# Mutating a minibinder against acetolactate synthase

The target is acetolactate synthase from *Blattabacterium cuenoti*.

Target sequence: MKQKKFRIRVVGENDNRLLSRILIILNRKNLKILYIHGDMNIKNNLKNEHQYIIDLECFKEQLIQIKKLIEKLIGIICISYHHQPLLMKEPIKNI

Starting binder sequence: MSEFEKVISRMIKFLQKLLESKIEELENASGEEAEEIVREIIALALQIVEKYTLIGKKASFTLRVEQDKDDENDIKLKIDIKFYDN

Modelled complex:
């Protein structure tokens, strides 16, 4: 089974250590990180929230395990994922 | 600037030097070595962001790992960090 590209969206409370804890989980699984976007300036009910977008290349089973670990972290509001959009992306085509 | 802020600013400068050193290390690496260095660079960049937030800054950042279309072992890192005062 081939590894696939996934996008994880994480919303968390204003805790600057949250992303570091997420990265520890990802690094423990030795996953290939393709993209990180973080915004620590999201306001919700006068509180700052963090939003992280993380693109990964991994097996779906690994992603499911990671989602379970991340959603158990203190300060996580929600987490979701999706398979990357179906663009004409062909690794062998660029060879 | 308070003494706390001065200490944090010095830590940021140190972390920035480490980040620059790791980026240089990446230029000479490939395969699994390069992937490990990328993870270390991500960790350093996020530590810098964390330190800035301790002195009252807010941050938005983007990190993207790119592979050269002509050389799959040539990995480039683009980092963009924006800081906001309250």
């Amino acid at each position: 089974m081939k590894q696939k590209k996934f996008r994880i969206r994480v919303v968390g409370e204003n805790d600057n250590r949250l992303l570091s804890r997420i990265l520890i989980i990802l690094n423990r699984k030795n996953l290939k990180i393709l993209y990180i976007h973080g915004d620590m300036n999201i306001k919700n009910n006068l509180k700052n929230e963090h939003q992280y977008i993380i693109d990964l290349e991994c097996f779906k089973e690994q992603l499911i395990q990671i989602k379970k670990l991340i959603e158990k972290l203190i300060g996580i509001i929600c987490i979701s994922y999706h398979h990357q959009p179906l663009l004409m992306k062909e690794p062998i085509k660029n060879i | 600037m308070s003494e706390f802020e001065k200490v944090i600013s010095r830590m940021i400068k140190f972390l920035q030097k480490l980040l620059e050193s790791k980026i240089e290390e990446l230029e000479n690496a490939s395969g699994e070595e390069a992937e490990e260095i990328v993870r270390e660079i991500i960790a350093l960049a996020l530590q810098i962001v964390e330190k800035y937030t301790l002195i009252g800054k807010k941050a938005s950042f983007t990190l993207r790992v790119e592979q050269d279309k002509d050389d799959e072992n040539d990995i480039k890192l683009k980092i963009d960090i924006k800081f906001y005062d309250n």

All structures and outcomes here are computed predictions rather than measurements.

## The paired strands and the neighboring helix

The Leu63Ile mutant's engagement with the target likely intensifies. Position 63 lies in the binder's first strand and forms a backbone hydrogen bond with target Ile36 both before and after, so the contacts do not explain the gain. Isoleucine's β-branched side chain generally favors strands, which may help. This mutant becomes the running best.

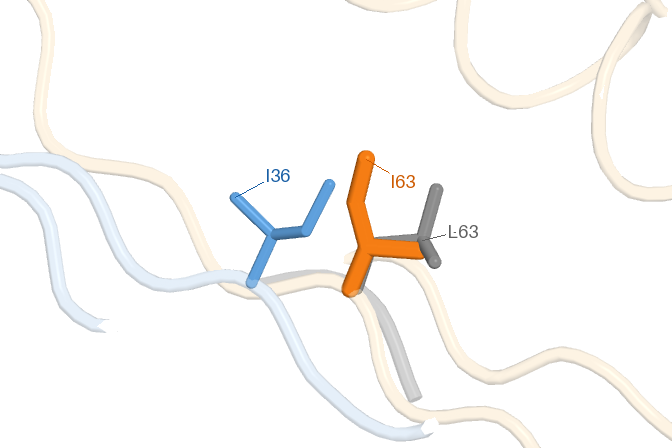
Leu63Ile beside target Ile36, with the old side chain gray, the new one orange and target residues blue. In every panel, a dashed line is a polar contact in that particular model; the discussion ignores those that don't recur across predictions.

Once Thr53Ser/Thr62Ser is made, the binder is expected to grip the target about as tightly as the running best does. In the binder's second helix, Ser53 keeps the hydrogen bond to target Asn16 and adds packing there. On the strand, Ser62 still lies against target Tyr35 but trades a hydrogen bond with target His37 for packing. Both methyl groups seem dispensable here, and neither mutation is kept.

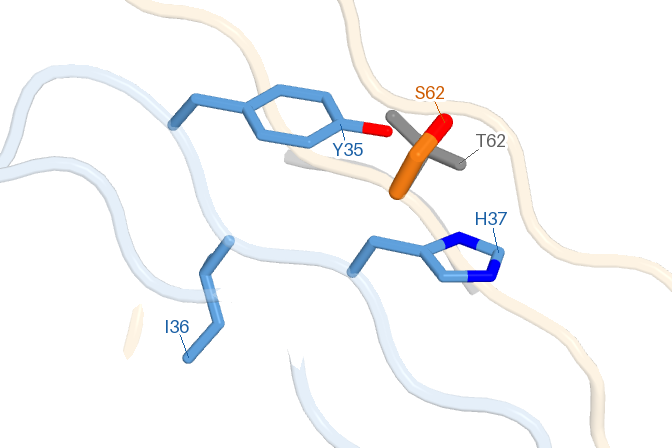
Thr62Ser with target Tyr35, Ile36 and His37.

The Leu46Met/Phe61Arg mutant is predicted to lose much of its affinity. Beforehand, the binder's helical Leu46 touches target Leu19 and Leu23, while Phe61 reaches from the strand to target Leu19, Gly38 and Tyr52. The mutant cannot be placed reliably on the target. Burying arginine's charge in this nonpolar patch is a plausible cause, though methionine may contribute. Both are discarded.

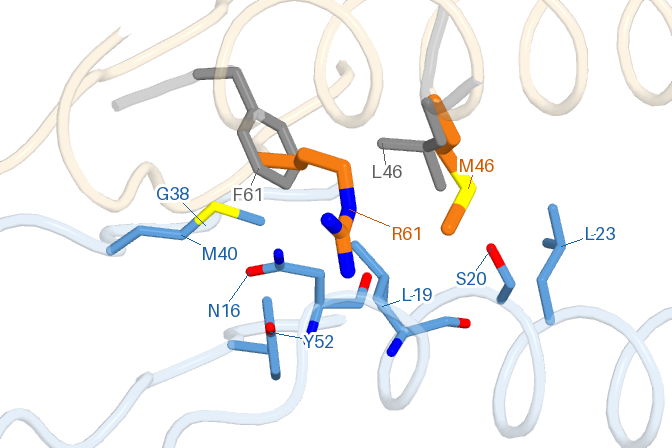
Leu46Met/Phe61Arg laid onto the earlier design's pose, near target Leu19, Leu23, Gly38 and Tyr52.

Applied to the running best, Ile63Tyr/Arg64Trp strongly disfavors predicted binding. Binder Ile63 pairs with the backbone of target Ile36, and binder Arg64 rests on target Tyr35; with the replacements, no trustworthy binding arrangement emerges. Two large aromatics may crowd the paired strands, but their effects cannot be separated. The running best stands.

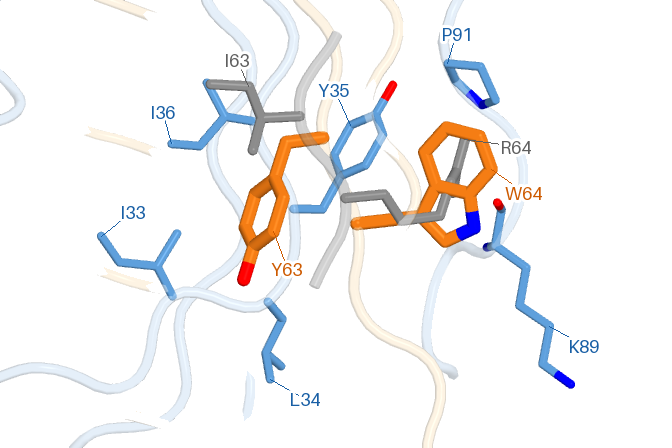
Ile63Tyr/Arg64Trp near target Ile33, Leu34, Tyr35 and Ile36.

Judged against the running best, the Leu46Val mutant's modelled hold on the target is far firmer. Valine touches target Leu19 and Leu23 just as leucine does, and binder Glu50 gains contact with target Arg17. Being one carbon smaller, valine may let the helix settle more snugly while still covering the hydrophobic patch. Val46 is carried forward.

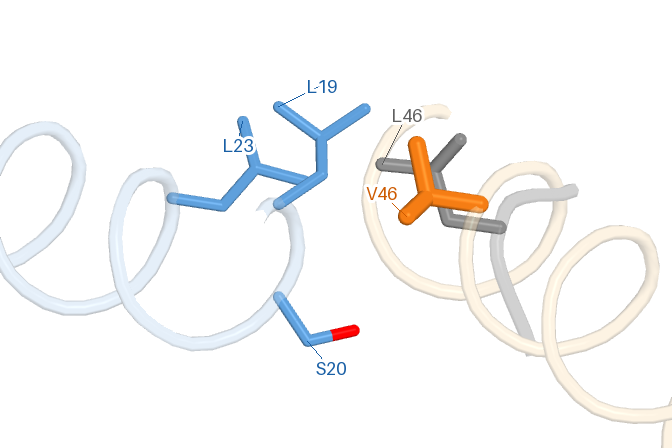
Leu46Val with target Leu19, Ser20 and Leu23.

The Val65Phe mutant's engagement with the target likely fades sharply. This strand position retains its backbone hydrogen bond and packing with target Leu34, and the ring also reaches target Lys32 and Ile33. Binder Gln67 even gains a hydrogen bond to that lysine. These additions do not explain the loss, though the bulky ring may strain the fit. Val65 stays.

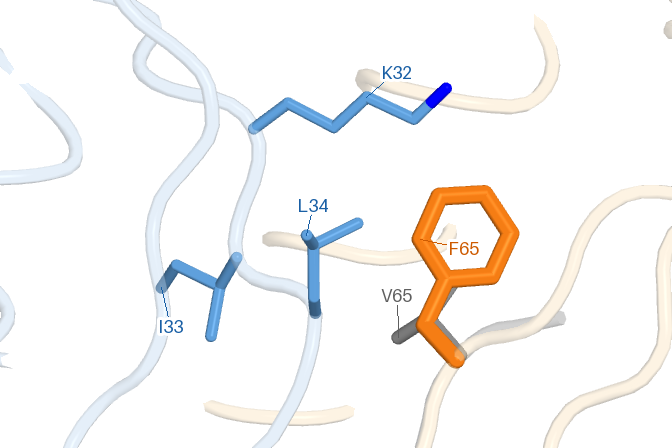
Val65Phe with target Lys32, Ile33 and Leu34.

Once Val46Leu/Phe61Ala/Thr62His is made, the binder is expected to grip the target far more loosely than the running best does. Its placement becomes uncertain, leaving only the old contacts to reason from. Leu46 undoes the earlier gain, Ala61 removes the ring lying against target Leu19, Gly38 and Met40, and His62 replaces a hydroxyl bonded to target His37. Only the reversion has separate evidence against it, although losing the ring plausibly leaves a cavity. None is kept.

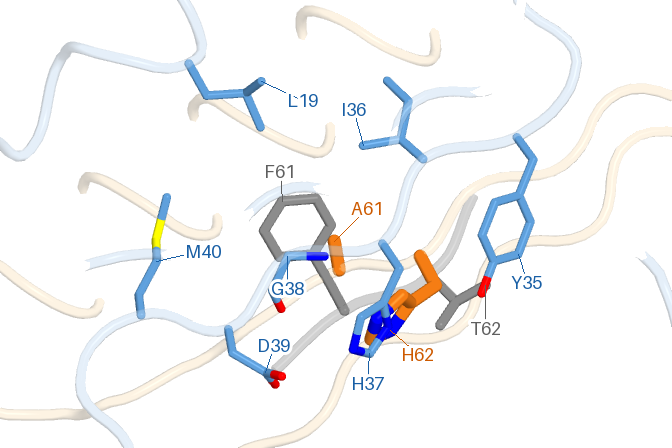
Phe61Ala/Thr62His laid onto the earlier design's pose, near target Leu19, Tyr35, His37 and Met40.

## Polar residues along the second helix

The Arg39Gln mutant is predicted to lose affinity. Binder Arg39 lies against target Asn27 and Asn30, whereas glutamine reaches only Asn27. Shorter reach or the missing positive charge could be responsible, and arginine is retained.

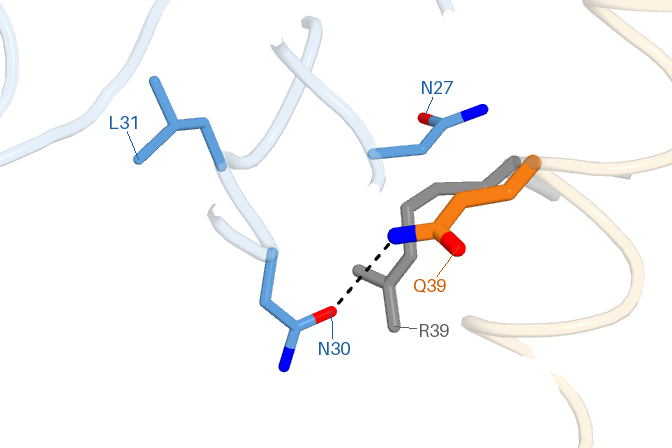
Arg39Gln with target Asn27, Asn30 and Leu31.

Applied to the running best, Glu50Lys strongly disfavors computed binding. Binder Glu50 nestles against target Asn16 and Arg17 and hydrogen-bonds to both the backbone and side chain of target Ser20. Lysine hardly meets any of them. A carboxylate suits the start of a target helix, where backbone NH groups need acceptors; lysine cannot fill that role and may be repelled by target Arg17. Glu50 stays.

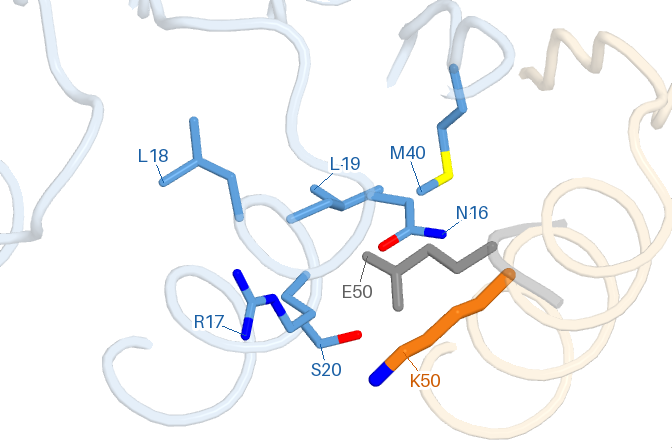
Glu50Lys near target Asn16, Arg17, Leu19 and Ser20.

## The interface rim and the strand's side chains

Judged against the running best, the Glu35Asp/Lys58Met mutant's predicted hold is neither firmer nor looser. Shortening the helical Glu35 removes its salt bridge with target Lys32. On the binder's strand, Met58 extends lysine's contact with target Asn41 to target Ile42 and Lys43. The effects may cancel or both be small, and neither mutation is adopted.

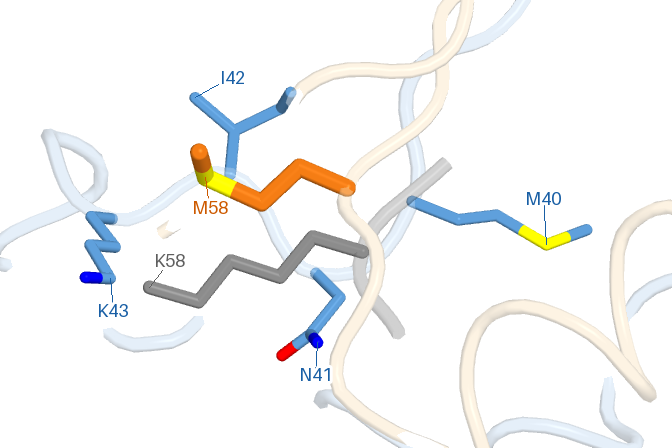
Lys58Met near target Asn41, Ile42 and Lys43.

The Glu3Leu/Lys58Arg/Ala59Leu mutant's engagement with the target likely intensifies. Position 3, in the binder's first helix, has no lasting target contact with either side chain. Arg58 adds a hydrogen bond to target Asn41 and contact with target Lys43. Leu59 preserves the backbone bond to target Met40 and now also packs against it, a good nonpolar match. Elsewhere, binder Tyr84 gains a hydrogen bond to target Asp39. No single mutation can claim the credit, and all three join the running best.

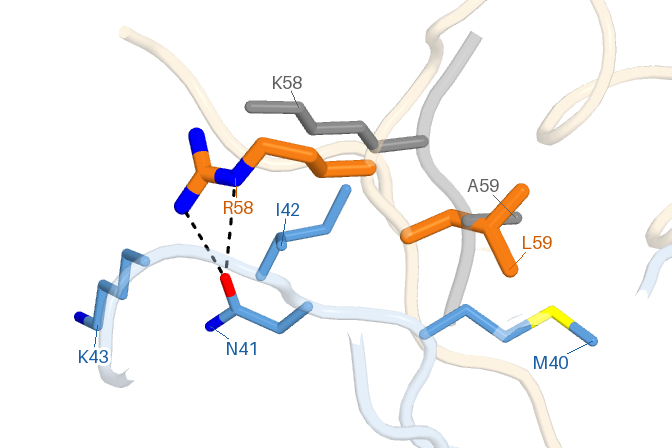
Lys58Arg/Ala59Leu with target Met40, Asn41, Ile42 and Lys43.

Once Thr62Asp is made, the binder is expected to grip about as tightly as the running best does. Aspartate keeps threonine's packing and adds hydrogen bonds to target Tyr35 and His37. Such bonds may only repay the cost of taking water away from a charged group. Thr62 remains.

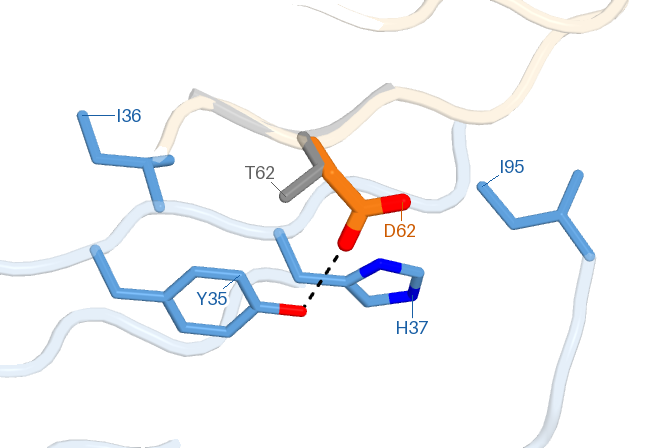
Thr62Asp near target Tyr35, Ile36 and His37.

The Ala43Asn/Arg58Glu mutant keeps its predicted affinity. On the binder's helix, Ala43 only grazes target Leu23, while asparagine hydrogen-bonds to target Asn27. Glu58 loses arginine's hydrogen bond to target Asn41 but lies against target Asn41 and Ile42. Position 58 appears to tolerate a charge reversal, unless Asn43 compensates. Neither mutation is kept.

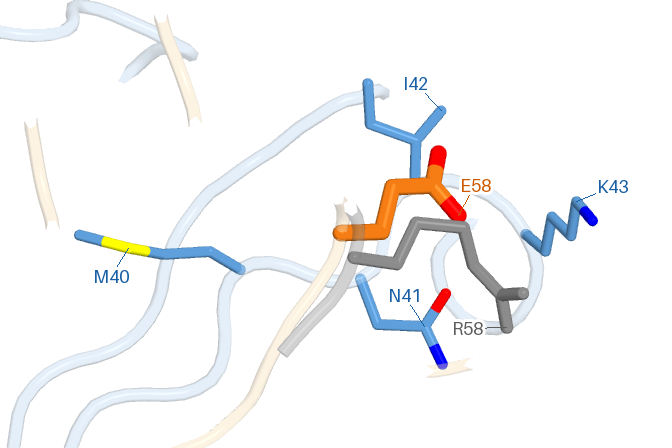
Arg58Glu near target Asn41, Ile42 and Lys43.

Applied to the running best, Glu50Asp/Leu59Gln/Tyr84Phe disfavors modelled binding. The shorter Asp50 still bonds to the side chain of target Ser20, but loses the backbone bonds to target Leu19 and Ser20 and the contact with target Arg17. Gln59 maintains leucine's contacts with target Met40, while Phe84, in the binder's second strand, lacks the hydroxyl that reached target Asp39. Lost reach at position 50 is a reasonable but unisolated explanation. All three are dropped.

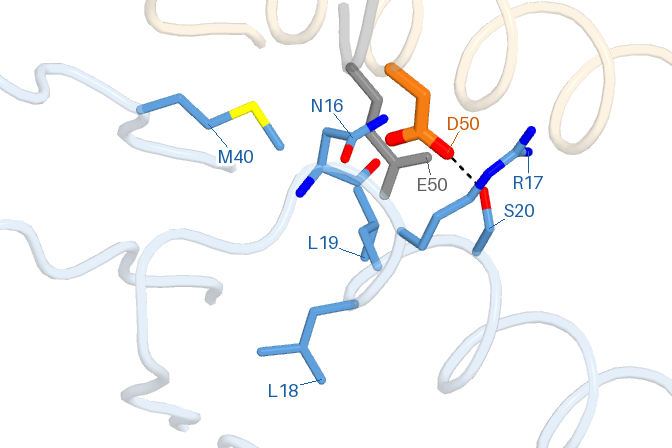
Glu50Asp near target Asn16, Arg17, Leu19 and Ser20.

Judged against the running best, the Arg58Ser/Arg64Lys/Tyr84Leu mutant's computed hold is essentially unchanged. Ser58 hydrogen-bonds to the backbone of target Asn41, and Lys64 rests on target Tyr35 as arginine does. Leu84 gives up the bond to target Asp39, but binder Ser60 forms one instead, perhaps offsetting the loss. The running best is retained.

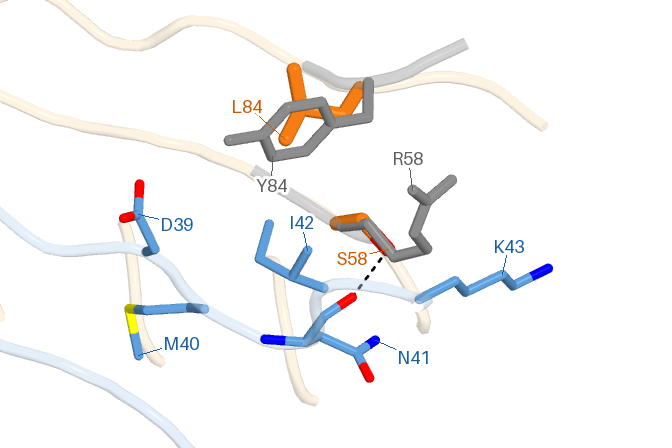
Arg58Ser/Tyr84Leu near target Asp39, Asn41 and Ile42.

The Thr53Ser/Arg64Lys mutant's engagement with the target likely intensifies. Ser53 keeps threonine's contact with target Met40 and adds hydrogen bonds to target Asn41, while Lys64 stays against target Tyr35. Nearby, binder Lys57 gains a backbone bond to target Asn41, and binder Arg58 forms a salt bridge with target Asp39, which loses its bond to binder Tyr84. The rearrangement points toward serine, but each mutation has appeared in a neutral combination, so the benefit may depend on context. Both are kept.

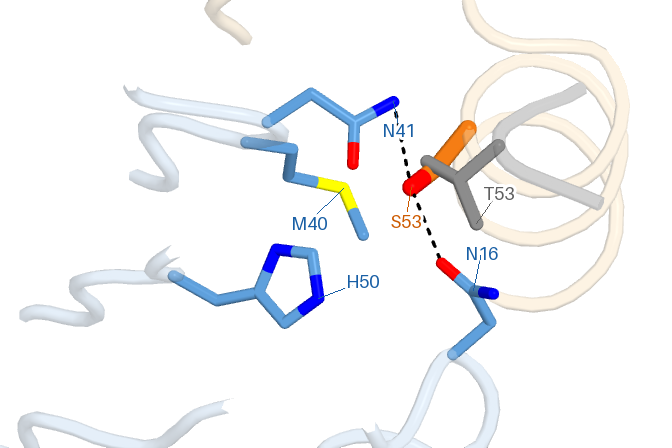
Thr53Ser with target Asn16, Met40, Asn41 and His50.

## The interface as a whole

The best design overall carries Glu3Leu/Leu46Val/Thr53Ser/Lys58Arg/Ala59Leu/Leu63Ile/Arg64Lys. It is predicted to bind far better than the starting binder, with a confidently modelled interface.

Final binder sequence: MSLFEKVISRMIKFLQKLLESKIEELENASGEEAEEIVREIIALAVQIVEKYSLIGKRLSFTIKVEQDKDDENDIKLKIDIKFYDN

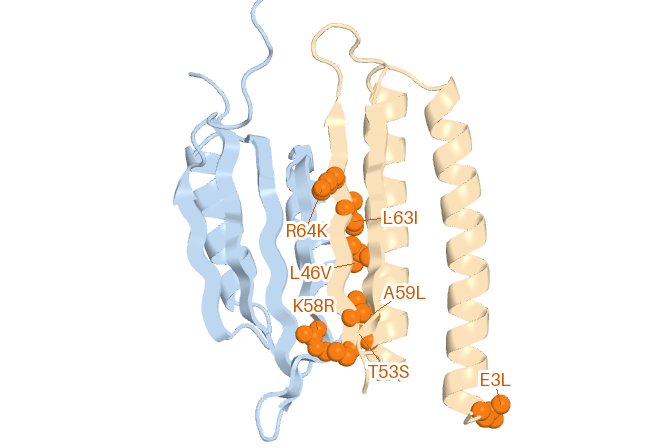
The final complex, with the target pale blue, the binder pale orange and side chains that differ from the start as orange spheres.

The predictions favor a binder strand whose positions 59, 61, 63 and 65 pair with the backbone of target Met40, Gly38, Ile36 and Leu34. The preferred side chains there are nonpolar: leucine at 59, phenylalanine at 61, and compact β-branched residues at 63 and 65. Alongside, the binder's helix covers target Leu19 and Leu23 using Ile42 and Val46, with valine much preferred to leucine at 46. Its favored polar contacts come from a long arginine at 39, a glutamate at 50 that reaches the target backbone, and possibly a small serine at 53.

Binder positions 58 and 62 appear more forgiving. The changes to avoid are lysine at 50, glutamine at 39 and phenylalanine at 65, along with, on the evidence of combined mutations only, removing the ring at 61, shortening the acid at 50 or placing large aromatics at 63 and 64.